The target was a Hint domain-containing protein from an unclassified Frigidibacter, possibly a single domain of it.

Target sequence: MNFDLMRFTTENISPASTRPITAPPTAPVGPADRKDSVWSLPGLCWNANVMTSFGALPVQVLRQHDPLRLDDGQIRRIAWIDKVQLDEGFLASFPDAQPILIRAGALGPGLPARDMTVSPAQKVQSRMMNFSTEVRAARELIGRPGVMRKPETIVTYYLFHCGQPACVQAEGVTLQTAP

Starting binder: QRRRRRFRQLLQRANALARNAGGDPDKKAEAEALVPELNEAYREQYRAYAEDGEEYDEEDEEELRRRRRQ

Modelled complex:
């Protein structure tokens, strides 16, 4: 496996988010110069099916120590799982945390098997037009047919990892779980 | 152990602030300021689990099947 996850960095040209030095206070927000102020927590929204050692289960019923079947067939247990619920006020103040909808088939033939909604920071494997395979954060895939930000009034992210590198499967899509 | 609990405590604090903001911009700004701390706490607790490592028995298959049948 020699694919570098080359950053095809769409280095965002700052949209008008750069504030003038003396801008009037039109939006009292936290310090705009914090470099890691993006939402970086992974996660799946309710009802995404995750592959376990004997079949798929909805993410909301998974528990610590459940044995997940990785994309290579190995079994890894969930070391940690929790959920984050973001309400309308938080999402209005921090829209970077809004979820990404990935429609069935948007990442390759039959992938995902059903529409699924994920954190913008969730790393997913995507098949490209040239049949190459790449891992991207879901926000980096916005603009592809079937991949779009889906603003919600409330969102819950179920997030988990296996305490070691593990590529799990949600709706047939390979996800990276390590930060 | 403290690294594992810190993330949950930050999550609980962020959820409580957001739930109780009621349109208060100071509380919304306070909740937003937790995002970098949440990001870092998530990475720290992942490292804590990676250092401790723990195996689990495969005998849990029956329990998973029960949950599928719900």
């Amino acid at each position: 496996m020699n694919f570098d996850l080359m950053r095809f960095t769409t280095e965002n040209i700052s949209p008008a988010s750069t504030r003038p030095i003396t801008a009037p206070p039109t939006a009292p927000v936290g310090p705009a110069d914090r470099k890691d102020s993006v939402w970086s927590l992974p996660g799946l929204c309710w009802n995404a099916n995750v592959m376990t050692s004997f079949g798929a289960l909805p993410v909301q019923v998974l528990r610590q120590h459940d044995p997940l079947r990785l994309d290579d067939g190995q079994i890894r247990r969930i070391a940690w799982i929790d959920k984050v619920q973001l309400d309308e006020g938080f999402l209005a103040s921090f829209p970077d945390a809004q979820p990404i909808l990935i429609r069935a088939g948007a990442l390759g033939p039959g992938l995902p098997a059903r529409d699924m909604t994920v954190s913008p920071a969730q790393k997913v494997q995507s098949r490209m037009m040239n049949f190459s395979t790449e891992v991207r954060a879901a926000r980096e895939l916005i603009g592809r047919p079937g991949v779009m930000r889906k603003p919600e009034t409330i969102v819950t992210y179920y997030l988990f990892h296996c305490g070691q590198p593990a590529c799990v499967q949600a709706e047939g899509v390979t996800l990276q779980t390590a930060p | 152990q403290r690294r594992r609990r810190r993330f949950r405590q930050l999550l609980q604090r962020a959820n409580a602030l957001a739930r109780n903001a009621g349109g208060d911009p100071d509380k919304k700004a306070e909740a937003e300021a937790l995002v970098p701390e949440l990001n870092e706490a998530y990475r720290e607790q992942y490292r804590a689990y990676a250092e401790d490592g723990e195996e689990y028995d495969e005998e849990d298959e029956e329990e998973l099947r029960r949950r599928r049948r719900q």

All structures and outcomes here were computed, and none was confirmed by experiment.

Trial 1 applied p.Tyr46Met and p.Tyr56Met to the starting binder, the first template. In helix 2, Tyr46 had rested against target His161, Gly163, Gln164, Ala178 and Pro179, and Tyr56 against Arg77. The predicted outcome was a looser binder. The pose shifted, Met46 traded Gly163 and Gln164 for Trp80, and Met56 found no stable partner. Binder Tyr42 also lost His161 and Pro179, suggesting that one or both rings had helped seat the helix.

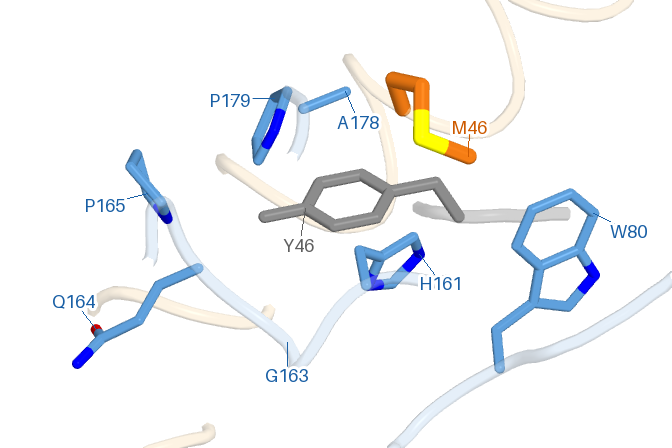
p.Tyr46Met near target His161, Gly163 and Pro179, with the old side chain gray, the new one orange and target residues blue. Each close-up shows one of several predicted models, with close polar atoms joined by dashes; the text goes by what most predictions agree on, which may be fewer bonds.

Trial 2 combined p.Asn15His, p.Tyr42Leu and p.Arg68Phe. Asn15 in helix 1 had grazed target Gln85, and Arg68 in helix 3 had hydrogen-bonded to the Phe54 backbone. Tyr42 in helix 2 had lain among target Leu41, Pro42, Trp80, Leu159, His161 and Pro179. The model said these mutations greatly weakened the interface. No reliable pose emerged. Leucine may have been too small for that largely nonpolar site, though it was not tested alone.

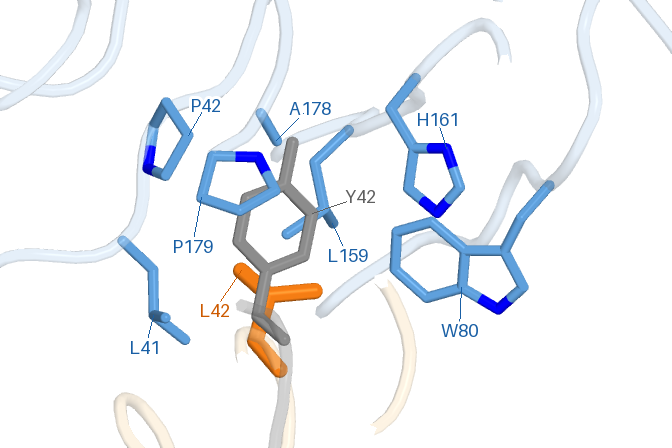
p.Tyr42Leu among target Leu41, Pro42, Trp80 and Leu159.

Trial 3 made p.Lys28Leu in helix 2, where lysine had touched target Ser93. The variant was a keeper, predicted to bind better, and became the template. Leu28 reached Gly89 and Phe90 as well as Ser93, so a nonpolar side chain probably suited this face of the target helix.

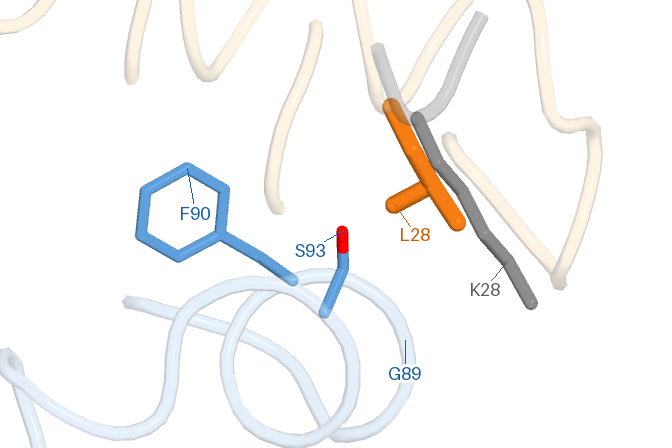
p.Lys28Leu beside target Gly89, Phe90 and Ser93.

Trial 4 introduced p.Arg19Ile, p.Leu38Phe, p.Asn39His and p.Tyr56Met. Arg19 in helix 1 had brushed target Gln85 and Asp87. In helix 2, Leu38 had contacted Leu41, Asn39 had hydrogen-bonded to the Val38 and Ser40 backbone, and Tyr56 had met His65 and Arg77. For predicted binding, the set was very harmful, and it was discarded. Both new rings reached target Trp39, His39 bonded to Ser40, Ile19 made a backbone bond to Asp87, and Met56 kept its partners. These contacts did not explain the loss.

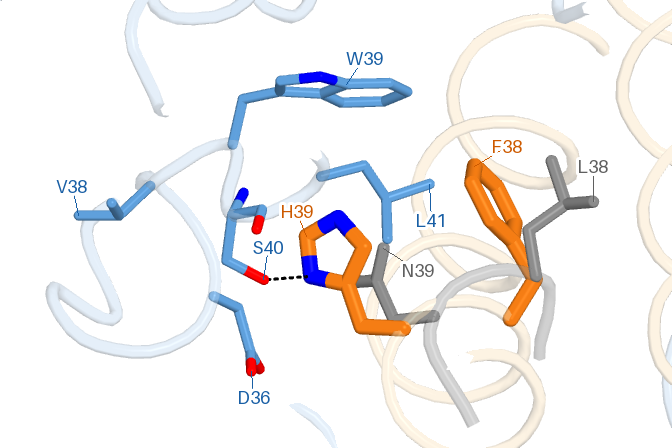
p.Asn39His and p.Leu38Phe along target Trp39, Ser40 and Leu41.

Trial 5 changed helix 2 with p.Pro36Leu, p.Tyr42Gly, p.Tyr46Thr and p.Glu54Leu. Pro36 had touched target Asp36 and Glu54 had touched Ala79, while the tyrosines covered the surface around His161 and Pro179. The mutant's predicted binding was sharply diminished, and the template stayed. The binder could not be placed with confidence, plausibly because both large rings were gone and glycine tends to destabilize helices.

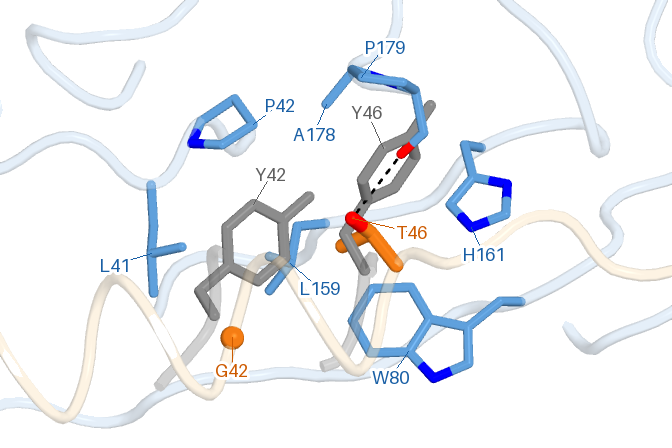
p.Tyr46Thr and p.Tyr42Gly near target Trp80, His161 and Pro179.

Trial 6 brought together p.Ala18Val, p.Glu32Ala and p.Asn39Gln. Ala18 in helix 1 had contacted target Leu86 and Phe90. Glu32 in helix 2 had paired with Arg34 and touched Phe94, and Asn39 had bonded to the Val38 and Ser40 backbone. The modelled interaction gained strength, making this the template. In a shifted pose, Val18 met Phe90 and Ala32 only skimmed Phe90 and Phe94. Gln39 hydrogen-bonded to both the backbone and side chain of Ser40 and lay against Leu41. Its longer reach may have helped, but credit could not be divided.

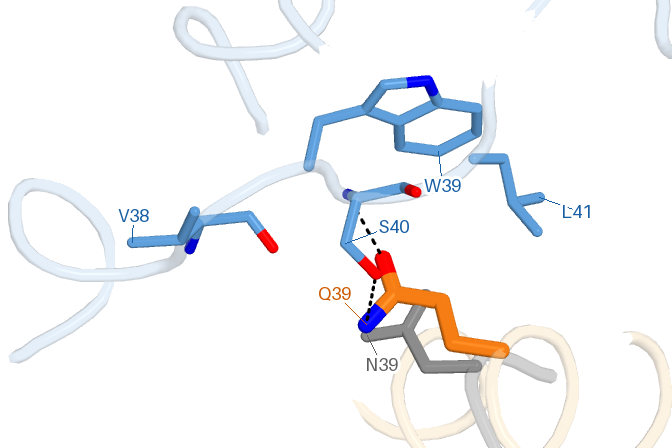
p.Asn39Gln near target Ser40 and Leu41, with the old binder laid onto the new pose.

Trial 7 tested p.Asn15Gln, p.Pro36Ala, p.Ala41Thr and p.Asp60Thr. Asn15 had only grazed target Phe8 and Gln85. Pro36 and Ala41 in helix 2 and Asp60 in a loop had no lasting target contact. The prediction was a tighter binder, and all four mutations entered the template. The pose moved, and Gln15 hydrogen-bonded to the backbone of target Gln85 and Asp87 while touching Phe90. Binder Arg19 gained a salt bridge to Asp87. The longer amide was a plausible contributor, although the other three, still out of contact, could have acted through the binder's fold.

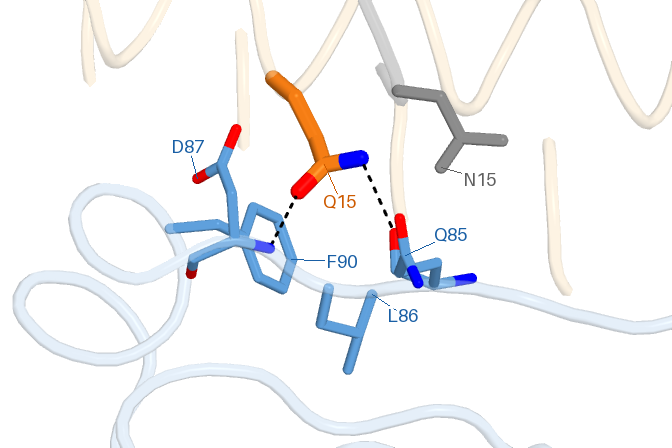
p.Asn15Gln near target Gln85, Asp87 and Phe90, with the old binder laid onto the new pose.

Trial 8 made p.Ala31Leu in helix 2, where alanine had sat against target Phe94. The model said this weakened the interface, so alanine stayed. Leu31 added Phe90 and Ser93, but binder Gln15 lost its Asp87 bond and its Phe90 contact. The extra bulk seemed to disturb neighbouring interactions worth more than it supplied.

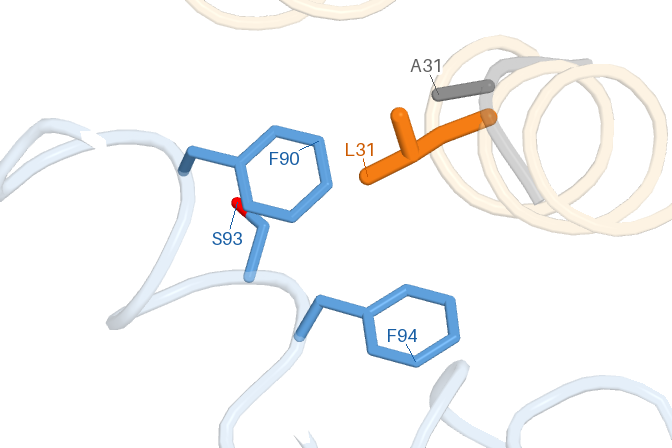
p.Ala31Leu against target Phe90, Ser93 and Phe94.

Trial 9 combined p.Arg8Tyr, p.Val18Leu, p.Arg19Val and p.Gln45Leu. In helix 1, Arg8 and Arg19 had formed salt bridges with target Asp82 and Asp87, and Val18 had touched Phe90 and Phe94. Gln45 in helix 2 had contacted Trp80 and bonded to His161. The variant was dropped, predicted to bind far worse. Tyr8 and Val19 made no stable contact, Leu18 kept only Phe90, and Leu45 hardly reached Trp80. Removing the positive charges opposite the aspartates was a likely cause, though not isolated.

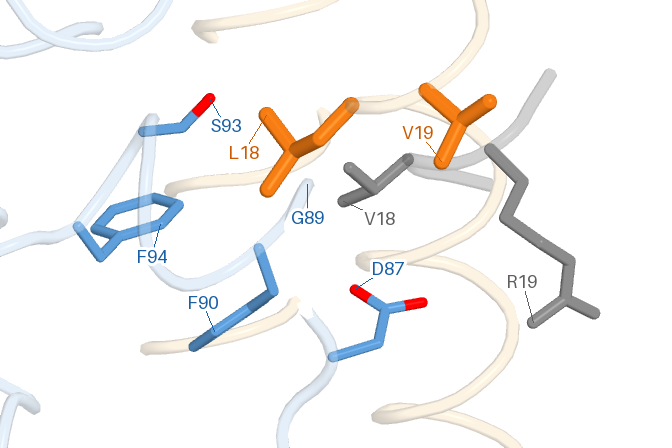
p.Val18Leu and p.Arg19Val near target Asp87, Phe90 and Phe94.

Trial 10 introduced p.Phe7Val, p.Val18Leu and p.Leu28Asn. Phe7 in helix 1 had nestled against target Leu41, Trp80 and Val84, and Val18 against Phe90 and Phe94. Leu28 by then only brushed Ser93 and Phe94. For predicted binding, the set was about inconsequential, and the template was retained. Val7 and Asn28 made little or no contact, while Leu18 added Ser93 and binder Arg4 and Arg8 gained hydrogen bonds. Gains may have offset losses.

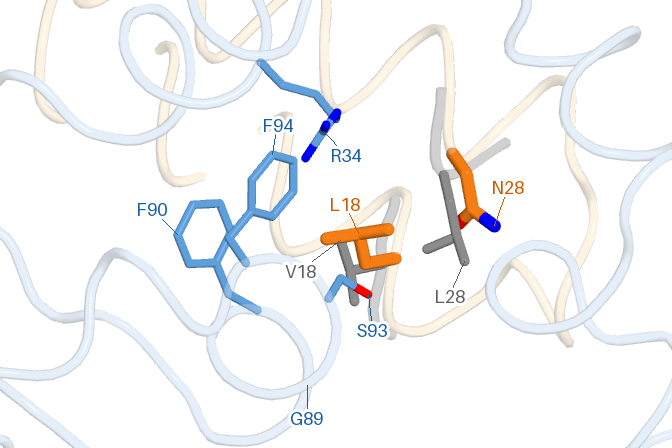
p.Val18Leu and p.Leu28Asn near target Phe90, Ser93 and Phe94.

Trial 11 made p.Tyr46His alone, at the tyrosine spanning target His161, Gly163, Gln164, Ala178 and Pro179. The mutant's predicted binding was diminished, and tyrosine was kept. His46 gained a hydrogen bond to the Gly163 backbone but lost Gln164 and Pro179. Binder Tyr42 also lost Pro179 and its bond to the Phe160 backbone. The smaller, more polar ring probably covered this patch less well.

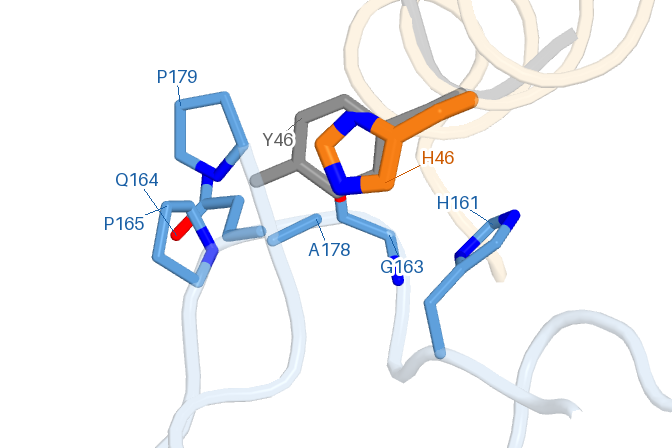
p.Tyr46His near target His161, Gly163, Gln164 and Pro179.

Trial 12 applied p.Gln15Asn, p.Gln39Phe and p.Tyr42Glu. Gln15 had bonded to the backbone of target Gln85 and Asp87, Gln39 to Ser40, and Tyr42 to the Phe160 backbone from its site by Trp80. The modelled interaction lost a great deal of strength against the template, which stood. No trustworthy pose was found. A charge in a largely nonpolar site, together with disrupted hydrogen bonds, offered a likely explanation.

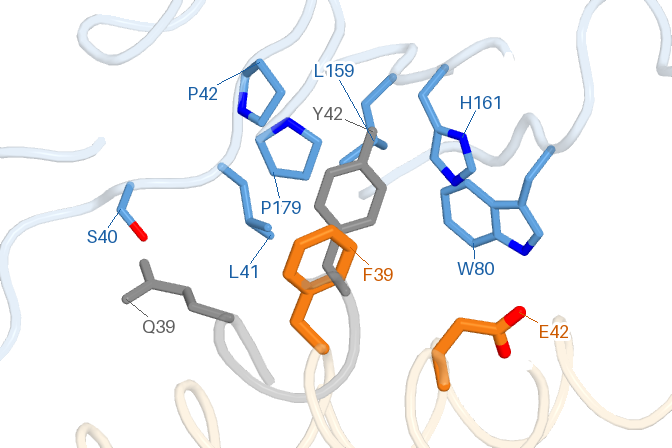
p.Gln39Phe and p.Tyr42Glu near target Ser40, Leu41 and Trp80, with the variant laid onto the earlier design's pose.

Trial 13 paired p.Arg4Thr with p.Gln45Ile. Arg4 in helix 1 had touched target Trp80, bonded to the Ile81 backbone and formed a salt bridge with Asp82. Gln45 had contacted Trp80 and bonded to His161. The predicted outcome was a tighter binder, which became the template. Thr4 hydrogen-bonded to Trp80, and Ile45 lay against the same residue. A better fit around the indole may have outweighed the lost polar contacts, but the contacts alone did not settle this.

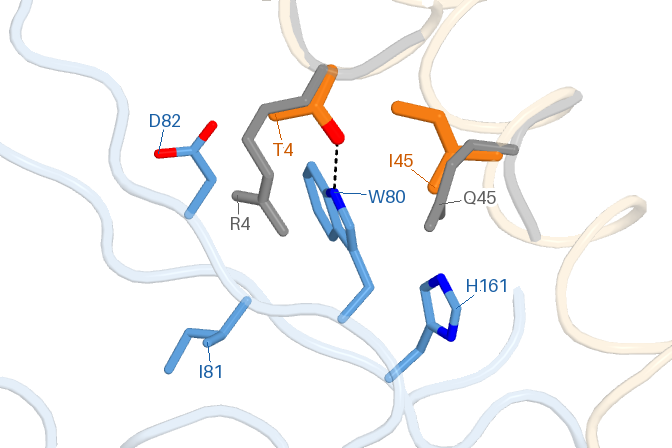
p.Arg4Thr and p.Gln45Ile near target Trp80, Asp82 and His161.

Trial 14 tested p.Leu28Lys and p.Tyr46Trp. Leu28 had lightly touched target Pro31, Ser93 and Phe94, and Tyr46 had held its patch between His161 and Pro179. The model said the pair weakened the interface, and neither was kept. Lys28 skimmed Ser93 and Phe94, while Trp46 gained Pro165 but lost Gly163, Gln164 and Ala178. The larger ring may have fitted poorly, although restoring lysine also undid an earlier gain.

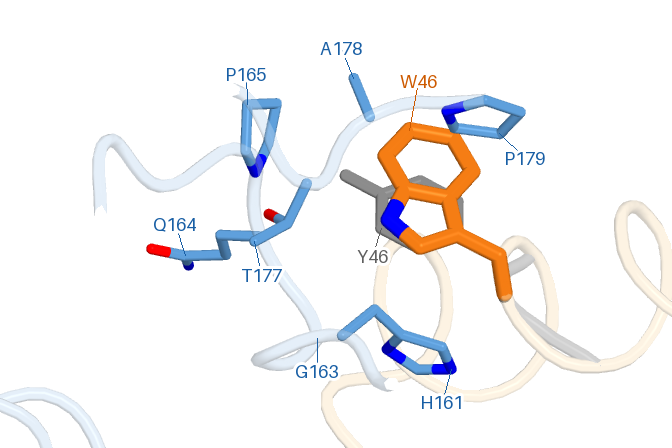
p.Tyr46Trp near target His161, Pro165 and Pro179.

Trial 15 combined p.Thr4Val, p.Ala50Pro and p.Arg68Met. Thr4 had bonded to target Trp80, Ala50 in helix 2 had grazed Gly163, and Arg68 had rested on Phe54. The variant was dropped, predicted to bind worse. Met68 added Leu57 and Asp66, but Val4 touched Trp80 without a hydrogen bond and Pro50 made no stable contact. Binder Tyr49 lost Trp80 and its bond to Gln64, perhaps because the adjacent proline strained the helix.

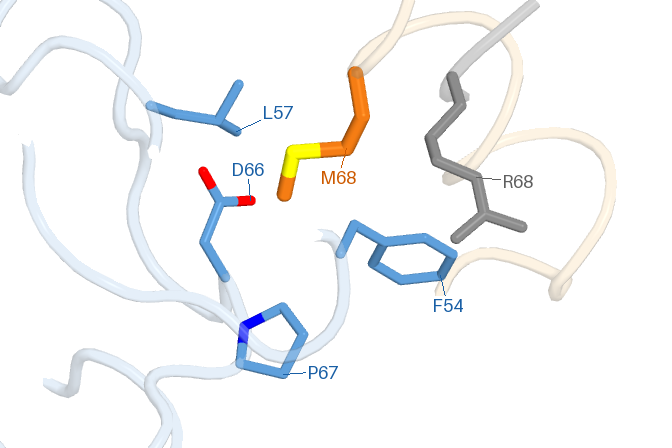
p.Arg68Met near target Phe54, Leu57 and Asp66, with the old binder laid onto the new pose.

The best design came from trial 13 and carried the mutations of trials 3, 6, 7 and 13. It had a confidently modelled interface and was predicted to bind far better than the start.

Final binder: QRRTRRFRQLLQRAQALVRNAGGDPDKLAEAAALVAELQETYREIYRAYAEDGEEYDEETEEELRRRRRQ

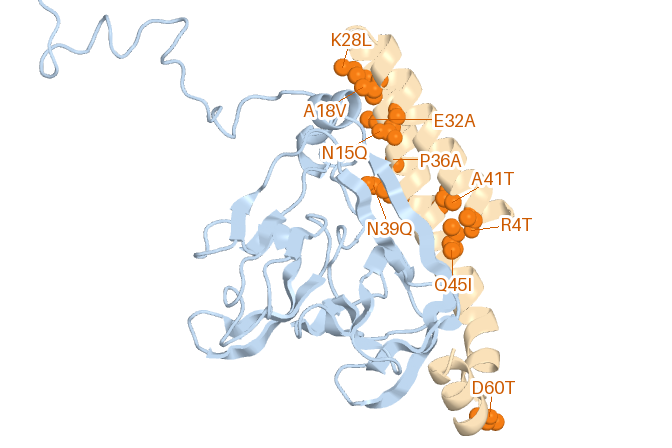
The whole final complex, with the target pale blue, the binder pale orange and side chains that differ from the start as orange spheres.

The predictions favored tyrosine at binder positions 42 and 46, covering the target surface from Leu41 and Trp80 to Pro179. Every variant replacing either fared worse, though only p.Tyr46His was tested alone. Around target Trp80, they favored Thr4 and Ile45 together, beside the unchanged Tyr49. Near target Phe90 and Phe94, they favored compact nonpolar residues: Val18, Ala31, Ala32 and Val35. Leucine at 28 helped when introduced but later made little contact.

On the polar side, the favored designs had glutamines at binder positions 15 and 39 to reach the target backbone, and arginines at 8 and 19 opposite Asp82 and Asp87, all supported only by combined mutations. The predictions argued against extra bulk at 31 and against losing the ring at 42, and more tentatively against proline at 50. Added contacts were no guarantee of a gain, particularly when neighbouring residues lost theirs.